Our target is a STAS domain-containing protein from Planctomycetia: MLNFTTSETGGVMIVSFEAVEEENLDWQFSRRDWLYKTIESREDGRFALDLTDVGYLASSEIGFLVTVKRRIDRRKGQLVLYGVAPYVLDIFRTMNLHKILEVADTRTAALARLRT

Our starting design is a 77-residue minibinder: MDDKNKYMFQFIKSMMKHLLEEAKRNGFSPKLIERLEATLEEFEEVSKKNPDDGEIIDPYLPLLDEFLDELEKERKQ

Predicted structure:
């Protein structure tokens, strides 16, 4: 699973994915679990995923993104992705993920959509 | 059926099928393969019986995480 960092701006939690993969499985599982719990603690939470540094997604990352989307939806939250490379958009289109995941062209556009 | 439910159900089915095919192709654990087969069959039945209930996927999210983790462990052996 790709590493990520989090930040917050204007009431939106931004999850920024990194290109470097973590090989420590226990650390990966704990980071994923932490993010799920953080998402589930926020009713009506607003989230942006920054994929700027991501040129490829393996099946585990794709499953992770959809799980994140569902967990946010369960709390009546919102999710917008941005920085999605054309190759990754092609993967989304092939898997009909564009029907599930909202993608904005830029960080500014993503944040604007997340404003009520 | 809500359009979002339809695509989410399709994604869950497709992901489990993909993981199952990878496990078979690479000769991963027979127990993992059996669990994937059983879980996929169960999900197909539950989703057919409850096409308008998006909440039926929720028990499968932890299972999907477990399957992805198991495949990652198998790949790194």
């Amino acid at each position: 699973m790709l590493n990520f960092t989090t930040s917050e701006t204007g009431g939106v939690m931004i999850v920024s994915f990194e290109a470097v993969e973590e090989e420590n499985l226990d650390w990966q599982f704990s980071r994923r679990d932490w993010l799920y719990k953080t998402i589930e603690s926020r009713e009506d939470g607003r989230f942006a995923l920054d994929l700027t540094d991501v040129g490829y997604l393996a099946s585990s990352e794709i499953g992770f993104l959809v799980t994140v989307k569902r967990r946010i939806d369960r709390r009546k939250g919102q999710l917008v992705l941005y920085g999605v490379a054309p190759y990754v958009l092609d993967i989304f289109r092939t898997m009909n993920l564009h029907k599930i995941l909202e993608v904005a062209d830029t960080r500014t556009a993503a944040l604007a959509r997340l404003r009520t | 059926m809500d359009d979002k439910n339809k695509y989410m159900f399709q994604f869950i089915k497709s992901m489990m099928k993909h993981l199952l095919e990878e496990a078979k192709r690479n000769g991963f654990s027979p127990k993992l393969i059996e669990r994937l087969e059983a879980t996929l069959e169960e999900f197909e039945e539950v989703s057919k019986k409850n096409p308008d209930d998006g909440e039926i996927i929720d028990p499968y999210l932890p299972l999907l995480d477990e399957f992805l983790d198991e495949l990652e462990k198998e790949r790194k052996q």

The site is mostly helical. Binder helix 1 lies against a hydrophobic patch around the target's Ile62, Val66, Leu97 and Ile100. Binder helix 3 runs from the target's Arg70 and Arg74, past Tyr36 and Arg32, to Phe29 and Leu25. All the structures and binding effects here are computed predictions, not measurements. Each candidate is made from, and compared with, the best design so far, which we call the parent.

We begin with Lys73 to Asp and Lys76 to Phe. Both binder lysines touch target Leu25; Lys73 also meets Phe29, and Lys76 hydrogen-bonds to the backbone of Glu23. The modelled interaction gets much weaker. No reliable binding pose emerges, so the lost hydrogen bond and positive charges are only suspects, and we cannot blame either change alone.

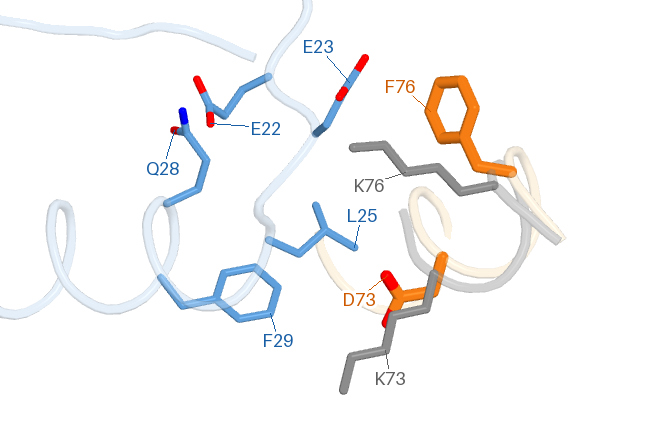
Lys73 to Asp and Lys76 to Phe near Glu23, Leu25 and Phe29, with old side chains gray, new ones orange and target residues blue. Throughout, dashed lines are the polar contacts of just the one model drawn; some don't hold up in repeat predictions, and the text doesn't count them.

On helix 1, we change Tyr7 to Asn. The tyrosine rests against the target's Asn96, Lys99 and Ile100. This is predicted to destabilize the complex greatly. The binder cannot be placed with confidence; presumably a small amide cannot cover the surface the ring did.

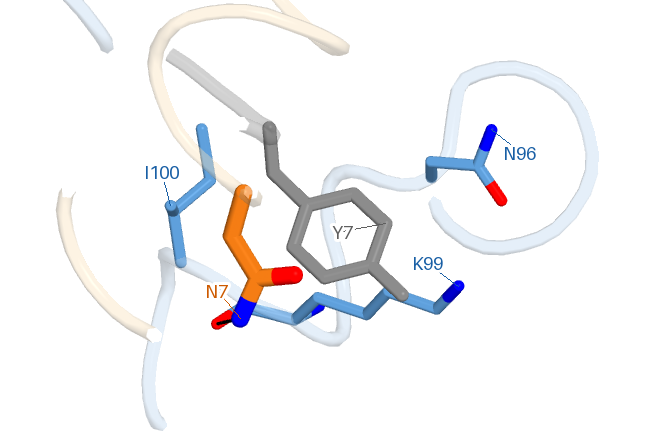
Tyr7 to Asn, beside target Asn96, Lys99 and Ile100.

The next candidate changes that same Tyr7 to His, along with Leu68, which touches target Ser60, to Lys. The modelled interaction is far weaker, with no dependable pose. Histidine may be too small and polar, or lysine's charge unwelcome; the pair does not tell us which.

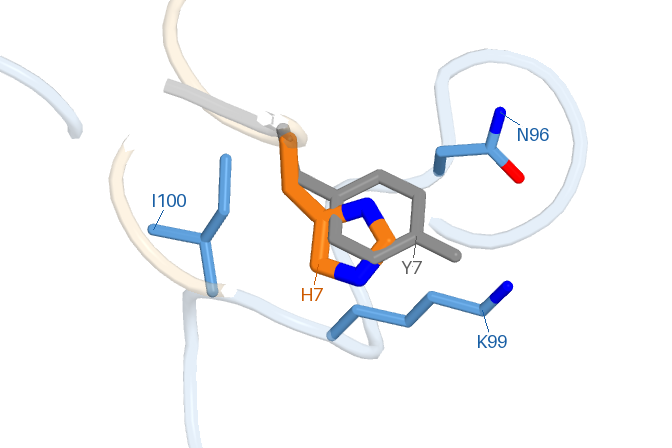
Tyr7 to His, beside target Asn96, Lys99 and Ile100.

Now take Ser14 to Gln, where the serine has no consistent target contact. Predicted binding is essentially unchanged. Glutamine just grazes target Met95, probably too lightly to matter, and we keep the parent.

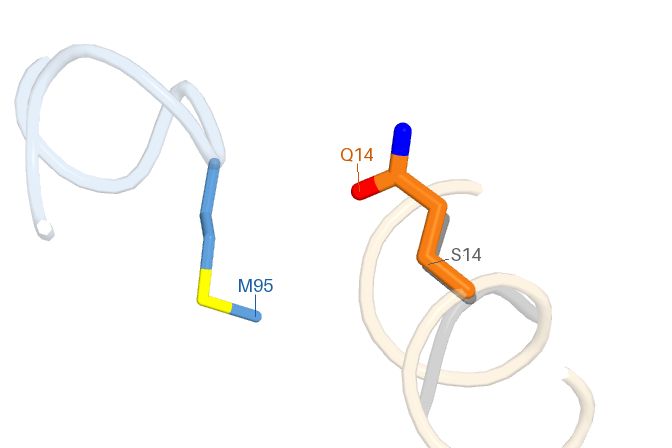
Ser14 to Gln, near target Met95.

On helix 3, Leu61 lies against the target's Thr67 and Arg70, and we change it to Glu. The modelled interaction gets weaker, and the pose is uncertain. An acid near arginine sounds attractive, but the cost of partly burying a charge may outweigh any pairing.

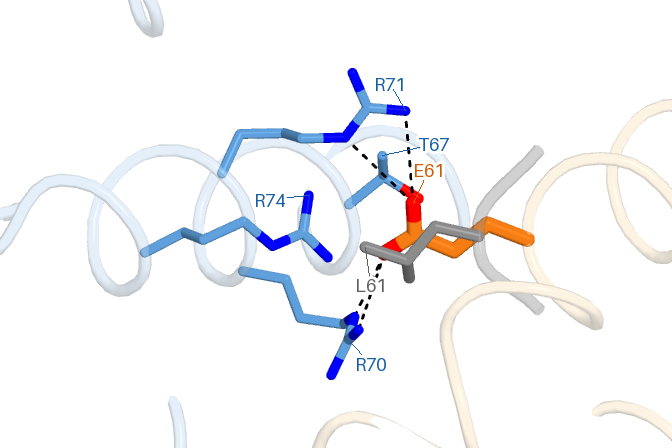
Leu61 to Glu, among target Thr67, Arg70, Arg71 and Arg74.

What about Lys73 to Arg, where the lysine leans on target Leu25 and Phe29? The complex is predicted to be about as stable as before. Arginine retains only the Phe29 contact, suggesting that one long, positive side chain can stand in for another. The parent stays.

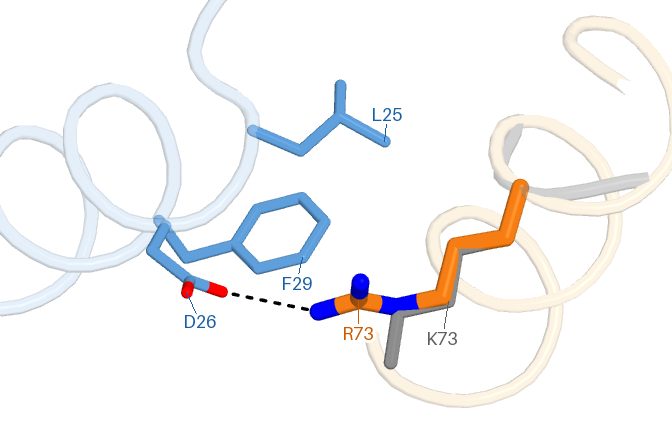
Lys73 to Arg, near target Leu25, Asp26 and Phe29.

Next we pair Leu61 to Gln with Asp65 to Ser. The leucine touches target Thr67 and Arg70, while the aspartate contacts Arg32 and hydrogen-bonds to Tyr36. Together they are predicted to destabilize the complex severely, leaving no trustworthy pose. Lost hydrophobic packing, a lost acid beside Arg32, or both could be responsible.

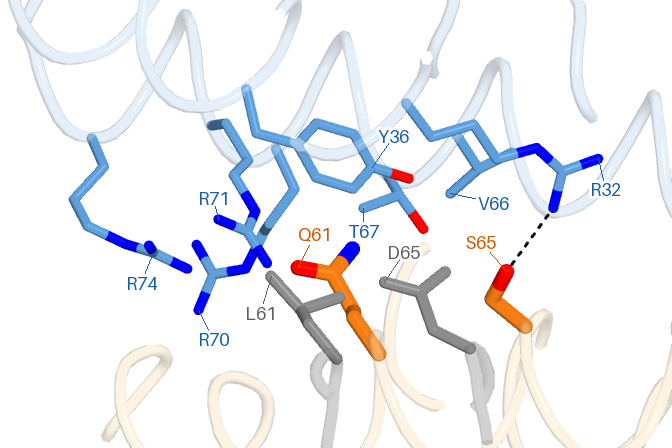
Leu61 to Gln and Asp65 to Ser, with target Arg32, Tyr36, Thr67 and Arg70.

Consider Glu55 to Trp, where the glutamate only brushes target Arg70. The modelled interaction weakens. Tryptophan also hardly reaches Arg70, while the backbone of binder Gly54 gains a hydrogen bond to it and binder Glu72 meets target Met1. These contacts do not explain the loss, though removing an acid near arginines may contribute.

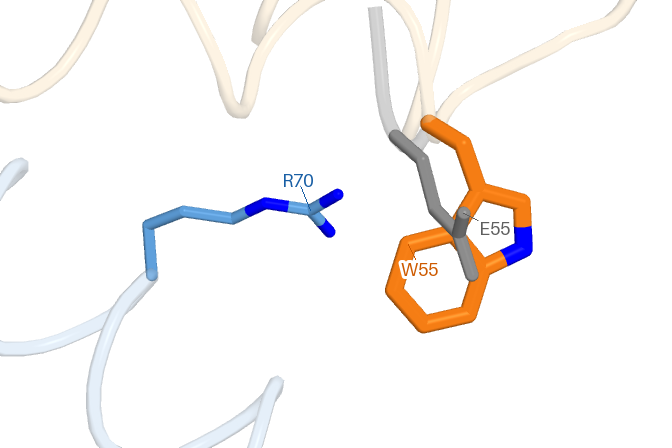
Glu55 to Trp, near target Arg70.

Back on helix 1, we change Met8, which nestles against target Val66 and Ile100, to Ala. A large destabilization of the complex is predicted. There is no reliable pose to inspect, but a lone methyl group would probably leave a gap over this hydrophobic patch.

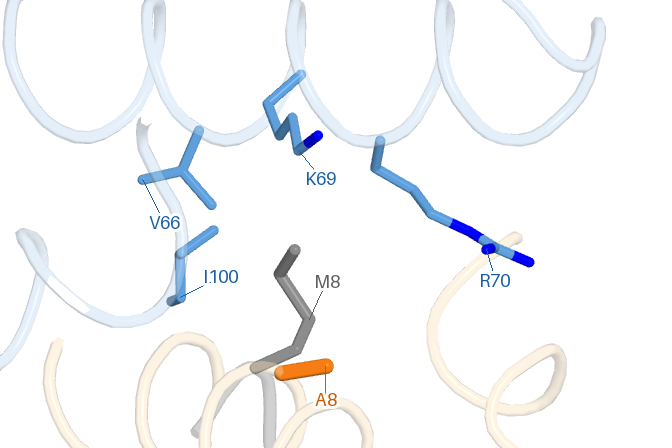
Met8 to Ala, laid onto the parent's pose, with target Val66, Lys69, Arg70 and Ile100.

Now we try Leu68 to Ile, at the contact with target Ser60. The modelled interaction holds level. Isomers apparently serve equally here: isoleucine keeps that contact, and binder His18 gains a hydrogen bond to target Ser59 without evident benefit. We stay with leucine.

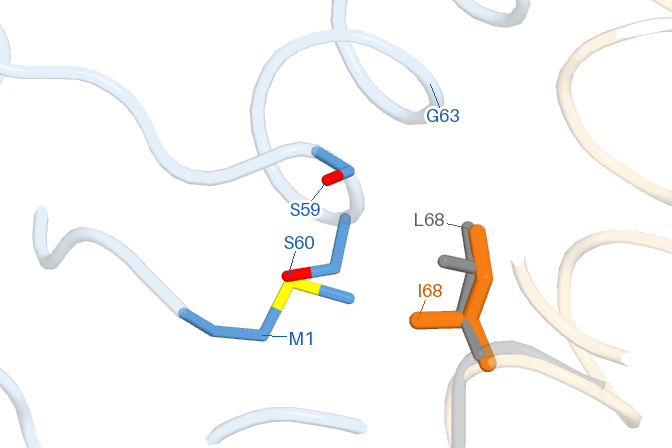
Leu68 to Ile, near target Ser59, Ser60 and Gly63.

Another candidate combines Phe11 to Arg with Asp65 to Gly. The phenylalanine sits among the target's Ile62, Gly63, Val66, Met95 and Leu97; the aspartate meets Arg32 and Tyr36. The modelled interaction becomes much weaker, and the binder's placement is unclear. A charge in a greasy pocket is likely costly, as is glycine within a helix, but we cannot separate the effects.

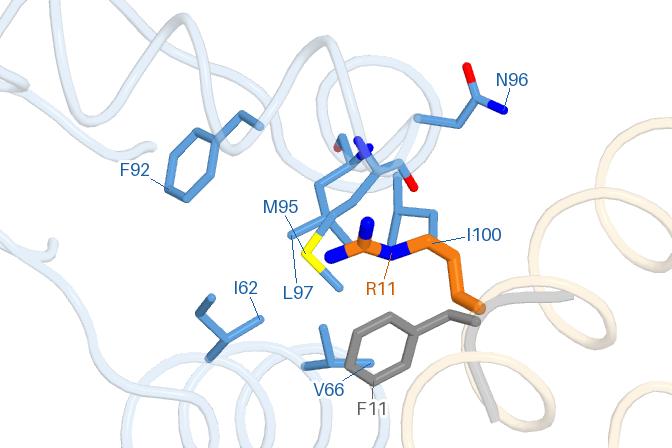
Phe11 to Arg, laid onto the parent's pose, with target Ile62, Val66, Met95 and Leu97.

We return to Met8, against target Val66 and Ile100, and change it to Tyr. Predicted stability is about the same. Tyrosine keeps those contacts, reaches target Arg70, and hydrogen-bonds to its backbone and to target Asp73. Elsewhere, binder Gly54 and Glu55 gain polar links to target Arg70 and Arg74, but binder Asp65 and Asp69 lose hold of Arg32. The gains and losses may cancel, and methionine stays. Set beside alanine, this suggests the position needs bulk.

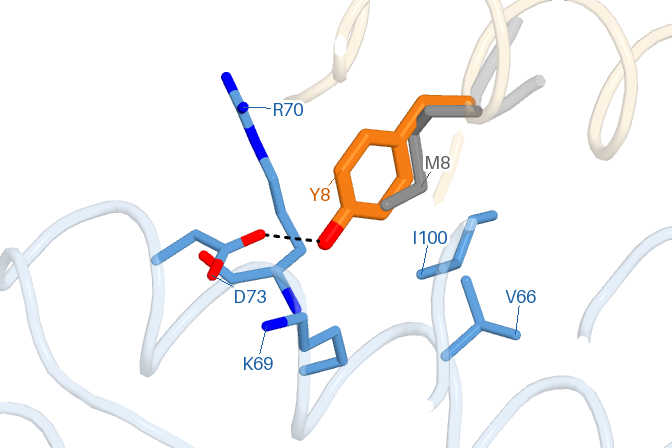
Met8 to Tyr, with target Val66, Arg70, Asp73 and Ile100.

Binder Asp69 touches target Phe29 and forms a salt bridge with Arg32. We change it to Leu. The modelled interaction is neither stronger nor weaker. Leucine lies against target Leu25 and Phe29, so hydrophobic contact plausibly makes up for the missing bridge. We do not carry it forward.

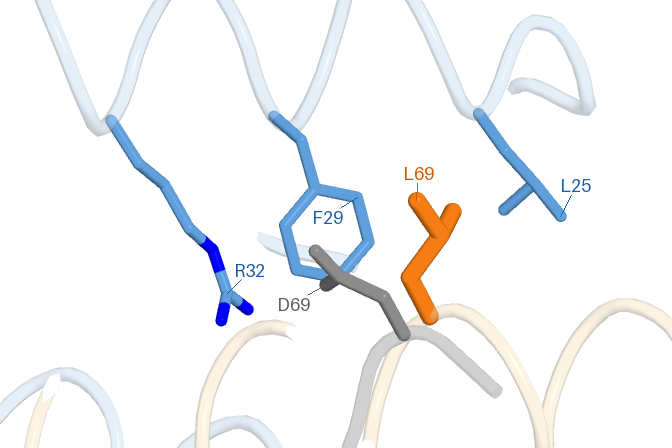
Asp69 to Leu, with target Leu25, Phe29 and Arg32.

Next come Leu68 to Gln and Glu72 to Leu. The old leucine contacts target Ser60, and the glutamate scarcely reaches Leu25. This pair is predicted to stabilize the complex, and the candidate becomes the parent. Gln68 keeps the Ser60 contact, Leu72 settles against Leu25, and binder His18 touches and hydrogen-bonds to target Ser59. Leucine meeting leucine is an appealing explanation, but neither change is tested alone.

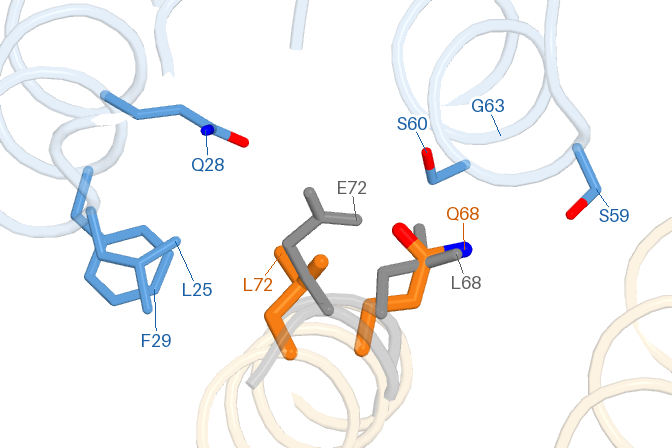
Leu68 to Gln and Glu72 to Leu, with target Leu25, Phe29, Ser59 and Ser60.

From this parent we change Phe11 to Gln, in the pocket lined by target Ile62, Gly63, Val66, Met95 and Leu97. The modelled interaction gets far weaker, with no convincing pose. This time the change stands alone, suggesting that a polar amide cannot replace the ring's hydrophobic packing.

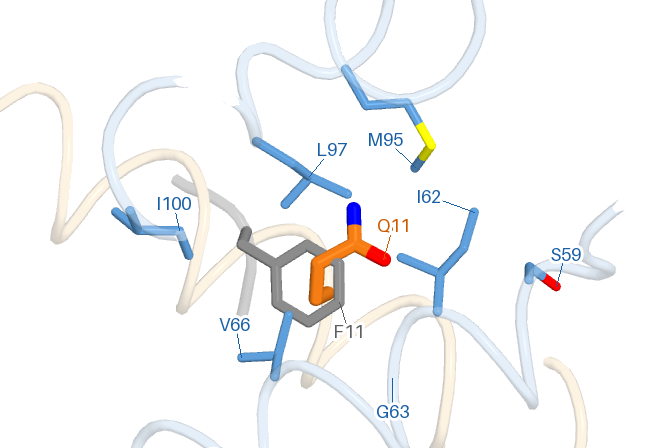
Phe11 to Gln, among target Ile62, Gly63, Val66, Met95 and Leu97.

From the same parent we change Asp65 to Glu. The aspartate touches target Arg32 and Tyr36, hydrogen-bonding to the latter. The modelled interaction gets stronger, and we keep the change. Glutamate preserves those contacts and adds a salt bridge to Arg32, probably because its extra methylene gives it the reach. Meanwhile, the backbone of binder Gly54 gains a hydrogen bond to target Arg70, and binder His18 no longer rests on Ser59.

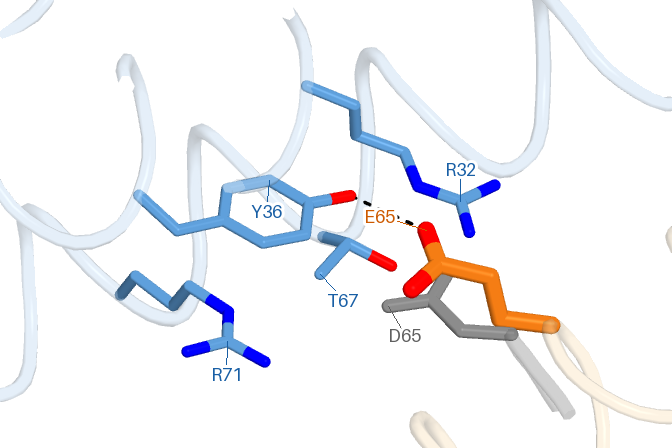
Asp65 to Glu, with target Arg32 and Tyr36.

Our best design therefore carries Asp65 to Glu, Leu68 to Gln and Glu72 to Leu, and its modelled interaction is much stronger than the starting design's, with a confidently predicted interface. Here is its sequence: MDDKNKYMFQFIKSMMKHLLEEAKRNGFSPKLIERLEATLEEFEEVSKKNPDDGEIIDPYLPLLEEFQDELLKERKQ

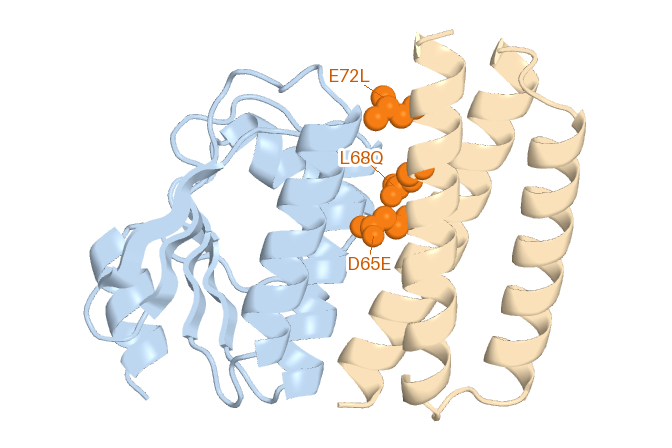
The final complex, with the target pale blue, the binder pale orange and the changed side chains as orange spheres.

So what does this target want? On binder helix 1, the predictions favor large side chains over the hydrophobic patch: tyrosine at 7, methionine or tyrosine at 8, and phenylalanine at 11. On helix 3, they favor leucine at 61 and an acid at 65 long enough to pair with target Arg32. Glutamine at 68, which in the final model hydrogen-bonds to the backbone of target Ser59, is favored together with leucine at 72. Binder Asp58 bridges to target Arg70 and Arg74, though its importance is untested, and positions 14, 69 and 73 allow some latitude.

The predictions argue against small side chains at 7 and 8, polar ones at 11, an acid at 61, tryptophan at 55, and replacing the lysines at 73 and 76 together with aspartate and phenylalanine.